# Reshaping a minibinder for a dinoflagellate sulfhydryl oxidase

The surface this binder covers is a largely helical face of a sulfhydryl oxidase from Dinophyceae. Aromatic and aliphatic side chains fill its middle, while charged residues and stretches of loop line its edges. Two helices of the 90-residue minibinder lie across it.

Target sequence: MGAGGLLRWGSGHGDGARPRPPDRVDIGRAAWRYVHSMAAHYPKQPTACDKEDALLWLRAFVQLYPCGLCSREFVEVCSDLPPRLGSRGEYAMWWCEAHNRVRDDLSQPLYRCEMPKLLASGRAGGVIEA

Starting binder: SSALRYMVRLLYSELKKSSDADDEVIVLAFEFAHELFFALRSAPKRDREEAIEPLSPKFGKILKKYGKRDNEALREAARRLQRAVRALRS

Structure prediction before any mutation:
């Protein structure tokens, strides 16, 4: 990585203008906010193509969110907690549970996964911890 | 950087399918795409061109479409993403 690495740029500060390149935390935060909203819009009766698209998202997410220095790889999360692609509710719940595995690895507070909130949270301004 | 290109393609595919009921989803997709394009500023020139060139006119249409909606957050997210895409071509 460059001289500031992904943690800091050459100027060594964060002034809110974001002159530094995004690091994995920035990309990950945006990705998490999107995937929870995406999952809440997953088809109620997914086709084979819908499931293939979901798997493509998972493959890309694994590459985007590789285990850094101290956390379990996301591929291991998927091995321990196989993705549930059969319905909108199961897909949204799976993403919430998978995100909690990452939160736990990072010693972050866990989110209480409740189906009604998950299905509303990305669309109507519901609260999702990113 | 192949992951970044892959994610941009997937986001485009989702944005192409979006409806009016999904303004909040579209904002989040634009914000995610913005972070991906912003990250590409540090990538080799080839990676930037491969991510932008095949999708640039198509993103222009999507950004114009959603930039006309009566939703300030969506218009702002679209403008920010458009600026990020243009900066990669400079």
């Amino acid at each position: 990585m460059g001289a500031g690495g992904l943690l800091r740029w050459g100027s060594g500060h964060g002034d809110g203008a974001r002159p530094r390149p995004p690091d994995r935390v920035d990309i990950g935060r945006a990705a998490w906010r999107y995937v929870h909203s995406m999952a809440a819009h997953y088809p109620k009766q997914p086709t084979a193509c819908d499931k293939e698209d979901a798997l493509l998202w998972l493959r890309a997410f694994v590459q985007l969110y590789p285990c850094g220095l101290c956390s379990r790889e996301f591929v291991e999360v998927c091995s321990d907690l196989p993705p549930r692609l059969g319905s909108r509710g199961e897909y949204a719940m799976w993403w919430c549970e998978a995100h909690n595995r990452v939160r736990d690895d990072l010693s972050q507070p866990l989110y209480r996964c409740e189906m009604p909130k998950l299905l509303a949270s990305g669309r109507a301004g519901g609260v999702i911890e990113a | 950087s192949s992951a970044l290109r892959y994610m941009v393609r997937l986001l485009y595919s989702e944005l192409k399918k979006s409806s009016d009921a999904d303004d909040e989803v579209i904002v989040l997709a634009f914000e995610f795409a913005h972070e991906l394009f912003f990250a590409l500023r540090s990538a080799p020139k080839r990676d930037r061109e491969e991510a932008i060139e095949p999708l640039s006119p198509k993103f222009g249409k999507i950004l114009k479409k959603y930039g006309k909606r009566d939703n300030e957050a969506l218009r702002e997210a679209a403008r920010r993403l458009q600026r990020a895409v243009r900066a990669l071509r400079s």

All structures and binding outcomes here come from computation, not experiment. Each design changes the binder and is compared with the working design, the best one up to that point.

## E31K

The binder's E31, on its second helix, only grazes target A30 and R33. With lysine there, the design underperforms badly in silico, and no reliable binding pose emerges. A positive charge beside the target's arginine is a plausible cause. The starting binder remains the working design.

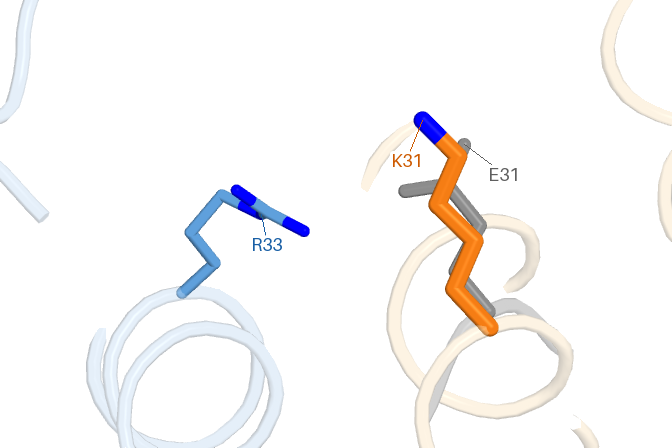
E31K laid onto the earlier pose near target R33, with the old side chain gray, the new one orange and target residues blue. Each close-up shows one of several predicted models, with close polar atoms joined by dashes; the text counts only contacts that most of the models share.

## M7F and S18Y

M7, on the binder's first helix, rests against target W57, A60 and L64, while loop residue S18 has no lasting contact. Together, the changes outperform the start in silico, and both are kept. F7 covers the same hydrophobic patch, Y18 hydrogen-bonds to target Y34, and binder V25 gains target Y34 and S37, although binder F32 loses target L64. Either new ring could account for the gain.

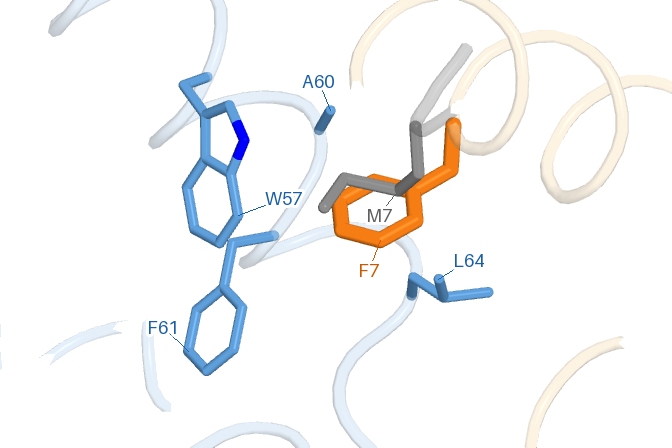
M7F with target W57, A60, F61 and L64.

## K17Y

Binder K17, on the first helix, forms a salt bridge with target D53. Tyrosine underperforms by a wide margin in silico. It finds no stable partner, and binder Y18 loses its hydrogen bond to target Y34, so the damage may extend beyond the missing charge pair.

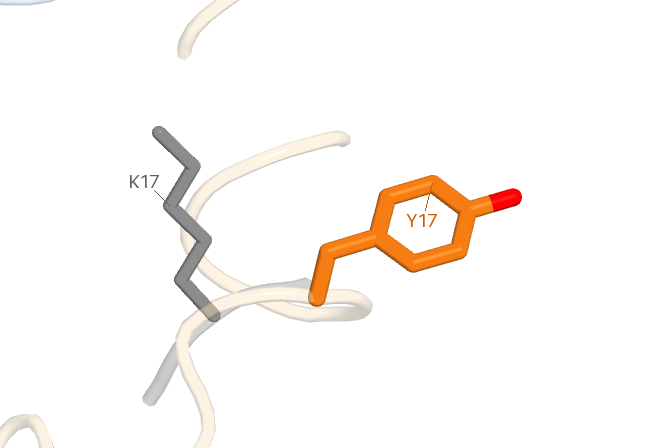
K17Y, with the old binder laid onto the new pose and no target residue close enough to draw.

## E24Q

Early in the second helix, binder E24 brushes target S37 and R123. Glutamine performs about level with it in silico and is not adopted. Q24 settles against target G122 and V127, suggesting that a neutral polar group of the same shape can serve here.

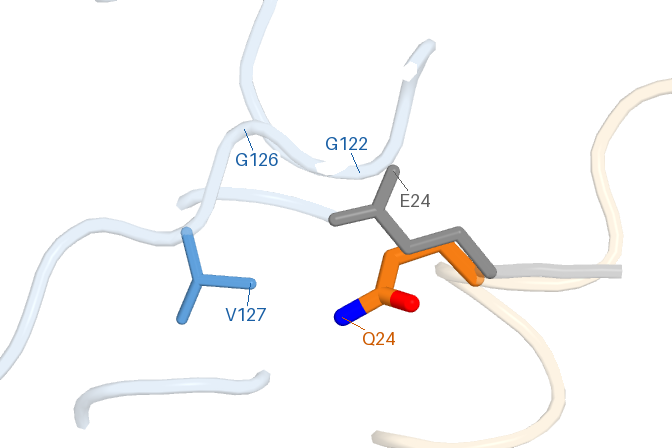
E24Q near target G122, G126 and V127, with the old binder laid onto the new pose.

## E35R

Farther along that helix, binder E35 pairs with target R18 and leans on I27 and A30, though it also lies near the target's negative D26. In silico, arginine underperforms severely, leaving no dependable pose. Any relief from repulsion by D26 seems outweighed by losing the salt bridge.

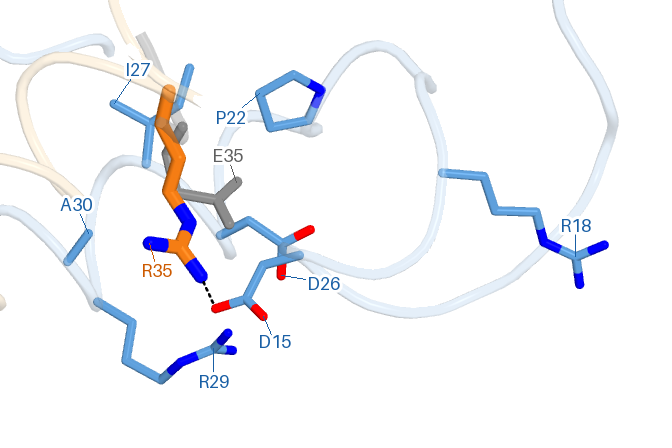
E35R among target residues including R18, D26, I27 and A30.

## E35Q

Glutamine keeps the shape of binder E35 but removes the charge that pairs with target R18. This design also underperforms heavily in silico and cannot be placed with confidence. With both replacements failing, the negative charge itself appears to matter.

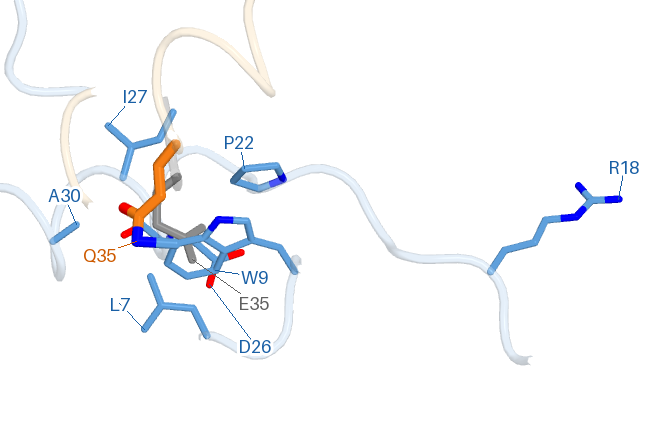
E35Q with nearby target residues including R18, D26, I27 and A30.

## L28K and R83G

Binder L28, on the second helix, lies against target R33 and Y34, whereas R83, on the fifth, makes no regular contact. The pair greatly underperforms in silico, with no convincing pose. Lysine would put a charge against an aromatic ring and an arginine, but glycine could also weaken its helix, so the blame cannot be assigned.

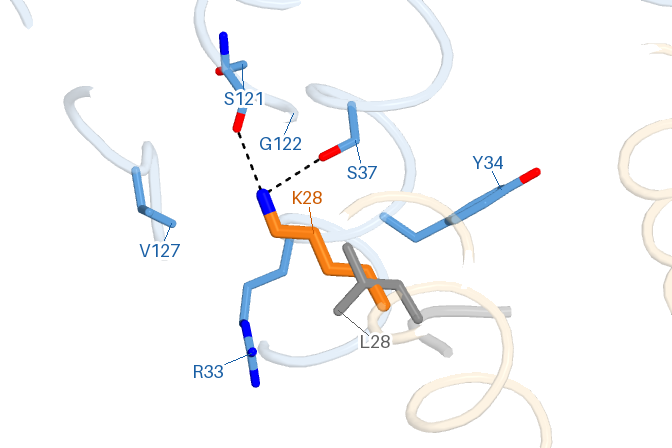
L28K with target residues including R33, Y34 and S37.

## E14W and F38Y

On the first helix, binder E14 touches target W57, and on the second, F38 touches target P22. Changing both underperforms sharply in silico. W14 only skims target Y34, Y38 meets target P21 and P22, and binder Y18 loses its hydrogen bond. A bulky tryptophan may disturb the area around Y34, though neither change is tested alone.

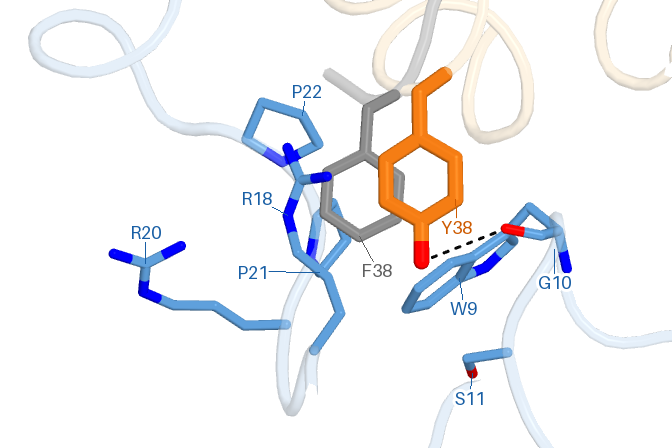
F38Y beside target residues including R20, P21 and P22.

## A29L

The binder's small A29 sits against target Y34 from the second helix. Leucine underperforms dramatically in silico, and the complex has no trustworthy pose. There is probably room for little more than a methyl group beneath that ring.

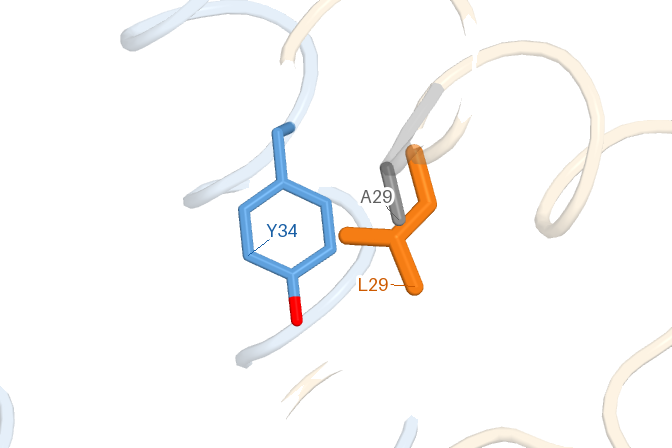
A29L laid onto the earlier pose beside target Y34.

## F32A

One turn along, binder F32 spans target A30, A31, Y34 and W57. Trimming it to alanine underperforms by a large margin in silico, again without a reliable pose. The ring likely fills a hydrophobic hollow that a methyl group leaves empty.

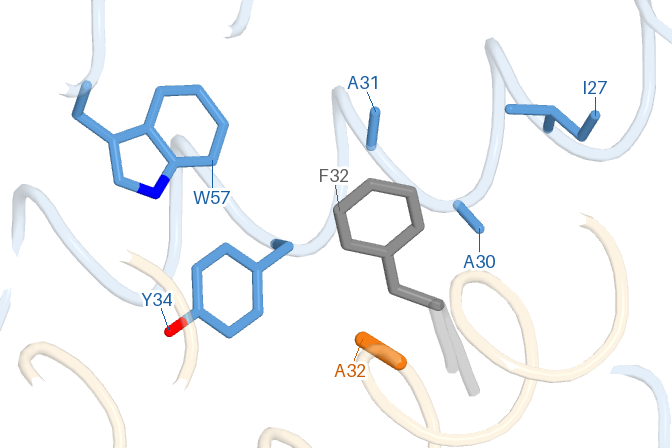
F32A with target I27, A30, A31, Y34 and W57.

## A21D

Binder A21, in the loop between the first two helices, has no consistent target contact. Aspartate outperforms it in silico and joins the working design. D21 has no partner either, but binder Y18 now reaches target H41, while binder L4 lets go of target L64. The effect looks indirect, perhaps a steadier loop, since aspartate often favors turns and helix starts.

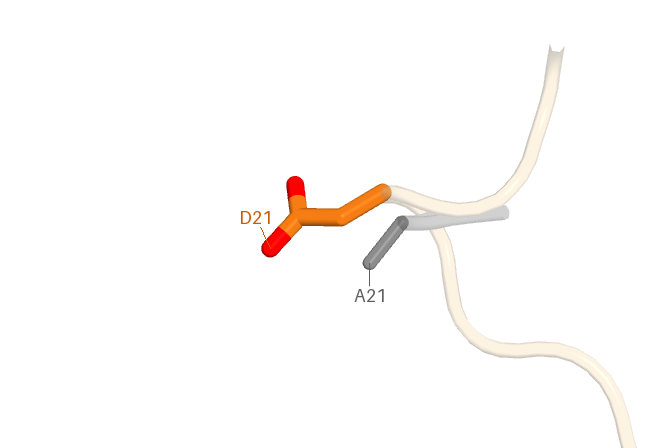
A21D, with no target residue near enough to be drawn.

## E24R

In the new working design, binder E24 nestles against target G122, R123 and A124 and hydrogen-bonds to the backbone of R123, A124 and G125. Arginine underperforms in silico. Of those bonds it keeps only the one to R123, and fresh contacts from binder E14 to target W57 and binder L28 to target V127 do not compensate. The loop probably prefers a hydrogen-bond acceptor, which both glutamate and glutamine offer.

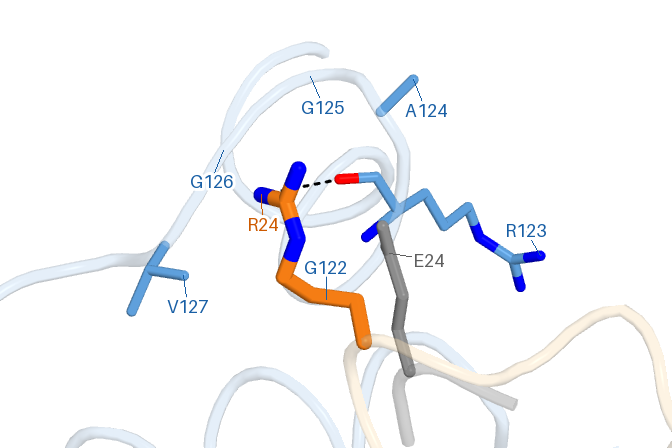
E24R against the target loop from G122 to V127.

## R9F and K17H

Binder R9, on the first helix, has no settled contact, and K17 pairs with target D53. The double change roughly ties the working design in silico and is not kept. Neither new residue holds the target, but binder A39 and R41 pick up target D23 as binder F38 leaves target P22. The K17 salt bridge thus seems dispensable in this combination, and its loss may not fully explain K17Y.

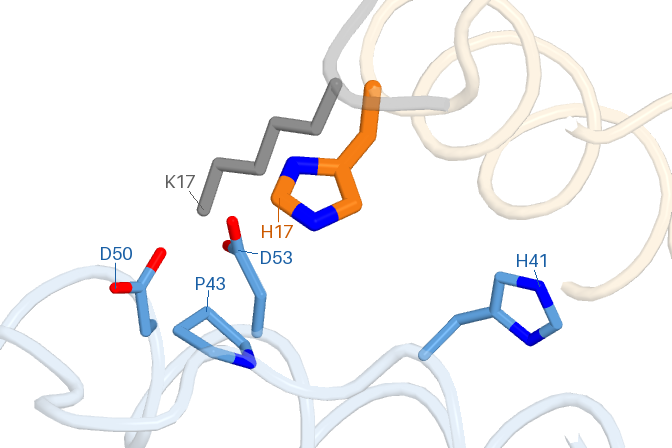
K17H with target H41, P43, D50 and D53.

## E31V

Binder E31 now forms a salt bridge with target R33. With valine, the design underperforms markedly in silico. V31 instead meets L7 and W9 in the target's N-terminal stretch, binder H34 and R80 also touch that W9, and binder E14 loses a hydrogen bond to target Y34. Taken with E31K, this suggests that an acid suits the spot beside R33.

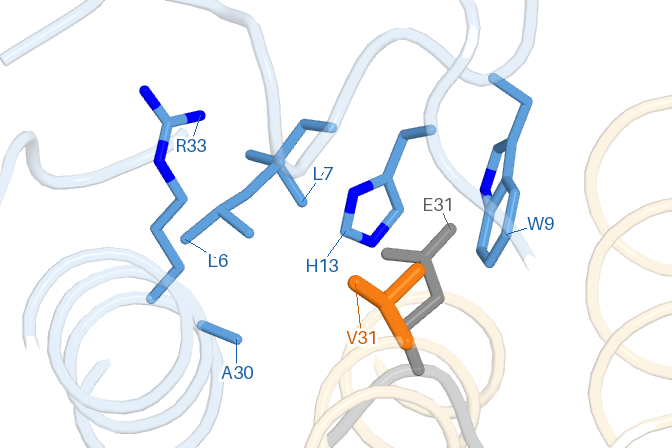
E31V among target residues including L7, W9, A30 and R33.

## D22F

From the binder's loop, D22 presses against target H41. Phenylalanine underperforms substantially in silico. It still touches H41, but binder Y18 loses both that histidine and its hydrogen bond to target Y34. The large ring may crowd out Y18 or reshape the loop.

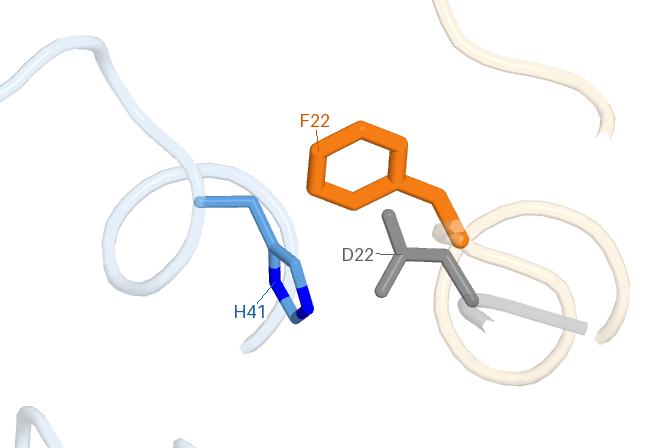
D22F next to target H41.

## Y6Q

Binder Y6, on the first helix, makes only glancing contact with target L56 and A60. In silico, glutamine outperforms it, and the change is carried forward. Q6 merely brushes L56, so the contacts do not explain the gain.

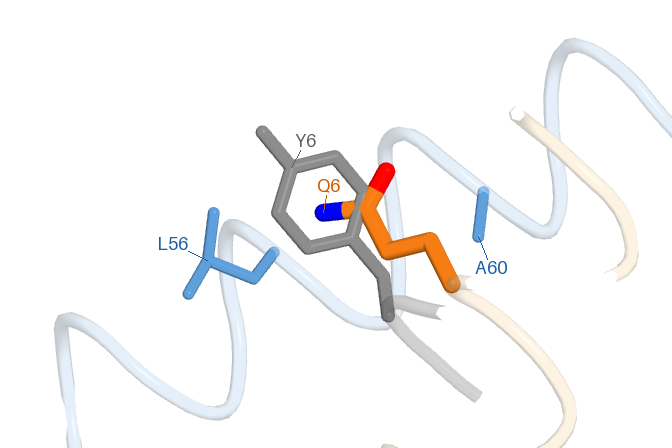
Y6Q near target L56 and A60.

## E24M

Binder E24 still holds the backbone of target R123, A124 and G125. Methionine underperforms steeply in silico and yields no credible pose. It cannot match the hydrogen bonding of glutamate or glutamine, and even arginine kept one bond, so a polar tip appears important.

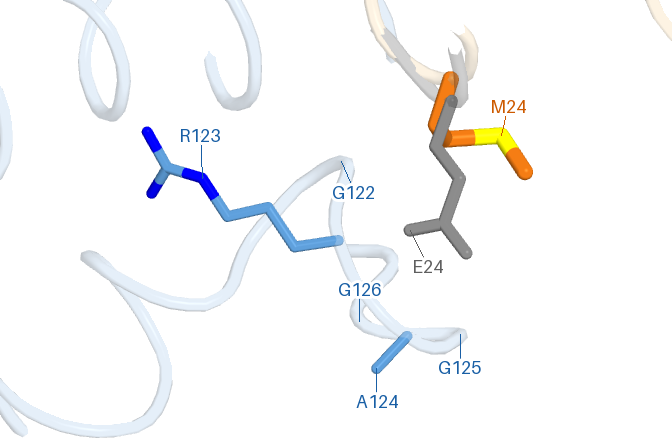
E24M beside the target loop from G122 to G126.

## R41L

The binder's R41, on the second helix, has no persistent target partner. Leucine makes little difference in silico and is left out. It has no partner either, and although binder A39 gains target P22, this position seems peripheral.

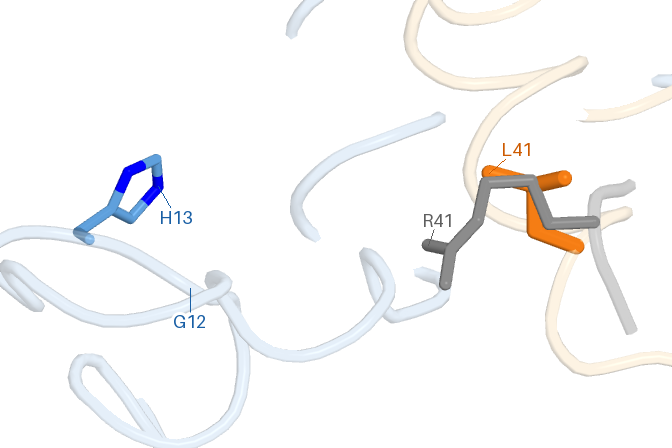
R41L near target G12 and H13.

## F38L

At this stage, binder F38 has no stable hold on the target. The leucine design comes out about even in silico, so the working design stands. L38 touches target P22 without evident benefit, suggesting that this edge contributes little.

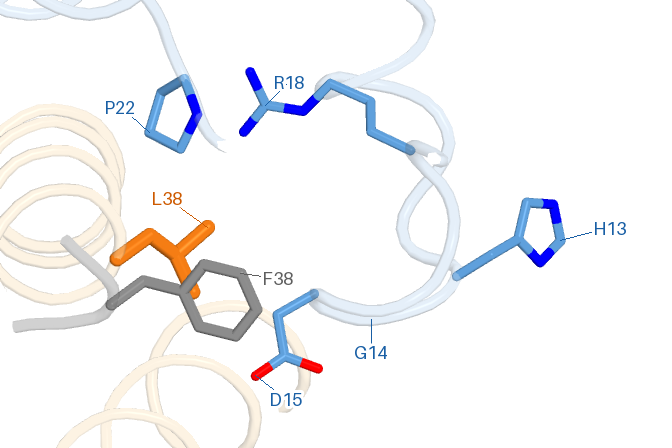
F38L with target residues including R18 and P22.

## The resulting binder

The best design carries Y6Q, M7F, S18Y and A21D. It far outperforms the start in silico, and its interface is predicted with confidence.

Final binder: SSALRQFVRLLYSELKKYSDDDDEVIVLAFEFAHELFFALRSAPKRDREEAIEPLSPKFGKILKKYGKRDNEALREAARRLQRAVRALRS

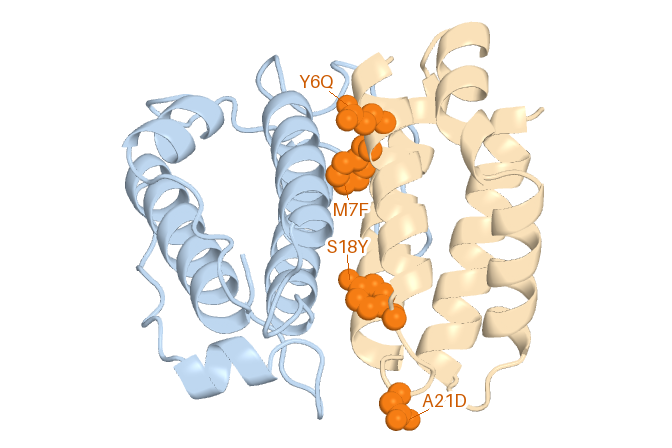
The final complex, with the target pale blue, the binder pale orange and the side chains that differ from the start as orange spheres.

## What this target wants

The predictions favor a closely fitted hydrophobic center around target Y34 and W57. On the binder, that means a large ring at F32 and a small side chain at A29, with nonpolar L10, L11, V25 and L28 around them. F7 covers target W57, A60 and L64, and Y18 hydrogen-bonds to target Y34, though these two are supported only as a pair. Each design that keeps a pose but loses that bond underperforms badly in silico.

Around the rim, the predictions favor polar side chains. Binder position 24 suits a hydrogen-bond acceptor facing the backbone of target R123 to G125. Glutamate is preferred at binder positions 31 and 35, even though their salt bridges to target R33 and R18 do not persist in the final model. Aspartate suits binder positions 21 and 22, and glutamine suits position 6. Binder K17 pairs with target D50 and D53 but may be replaceable, and positions 38 and 41 tolerate leucine.

The changes to avoid, by these predictions, are adding bulk at binder positions 22 or 29, shrinking F32, placing tyrosine at 17, removing the acids at 31 or 35, and putting arginine or methionine at 24.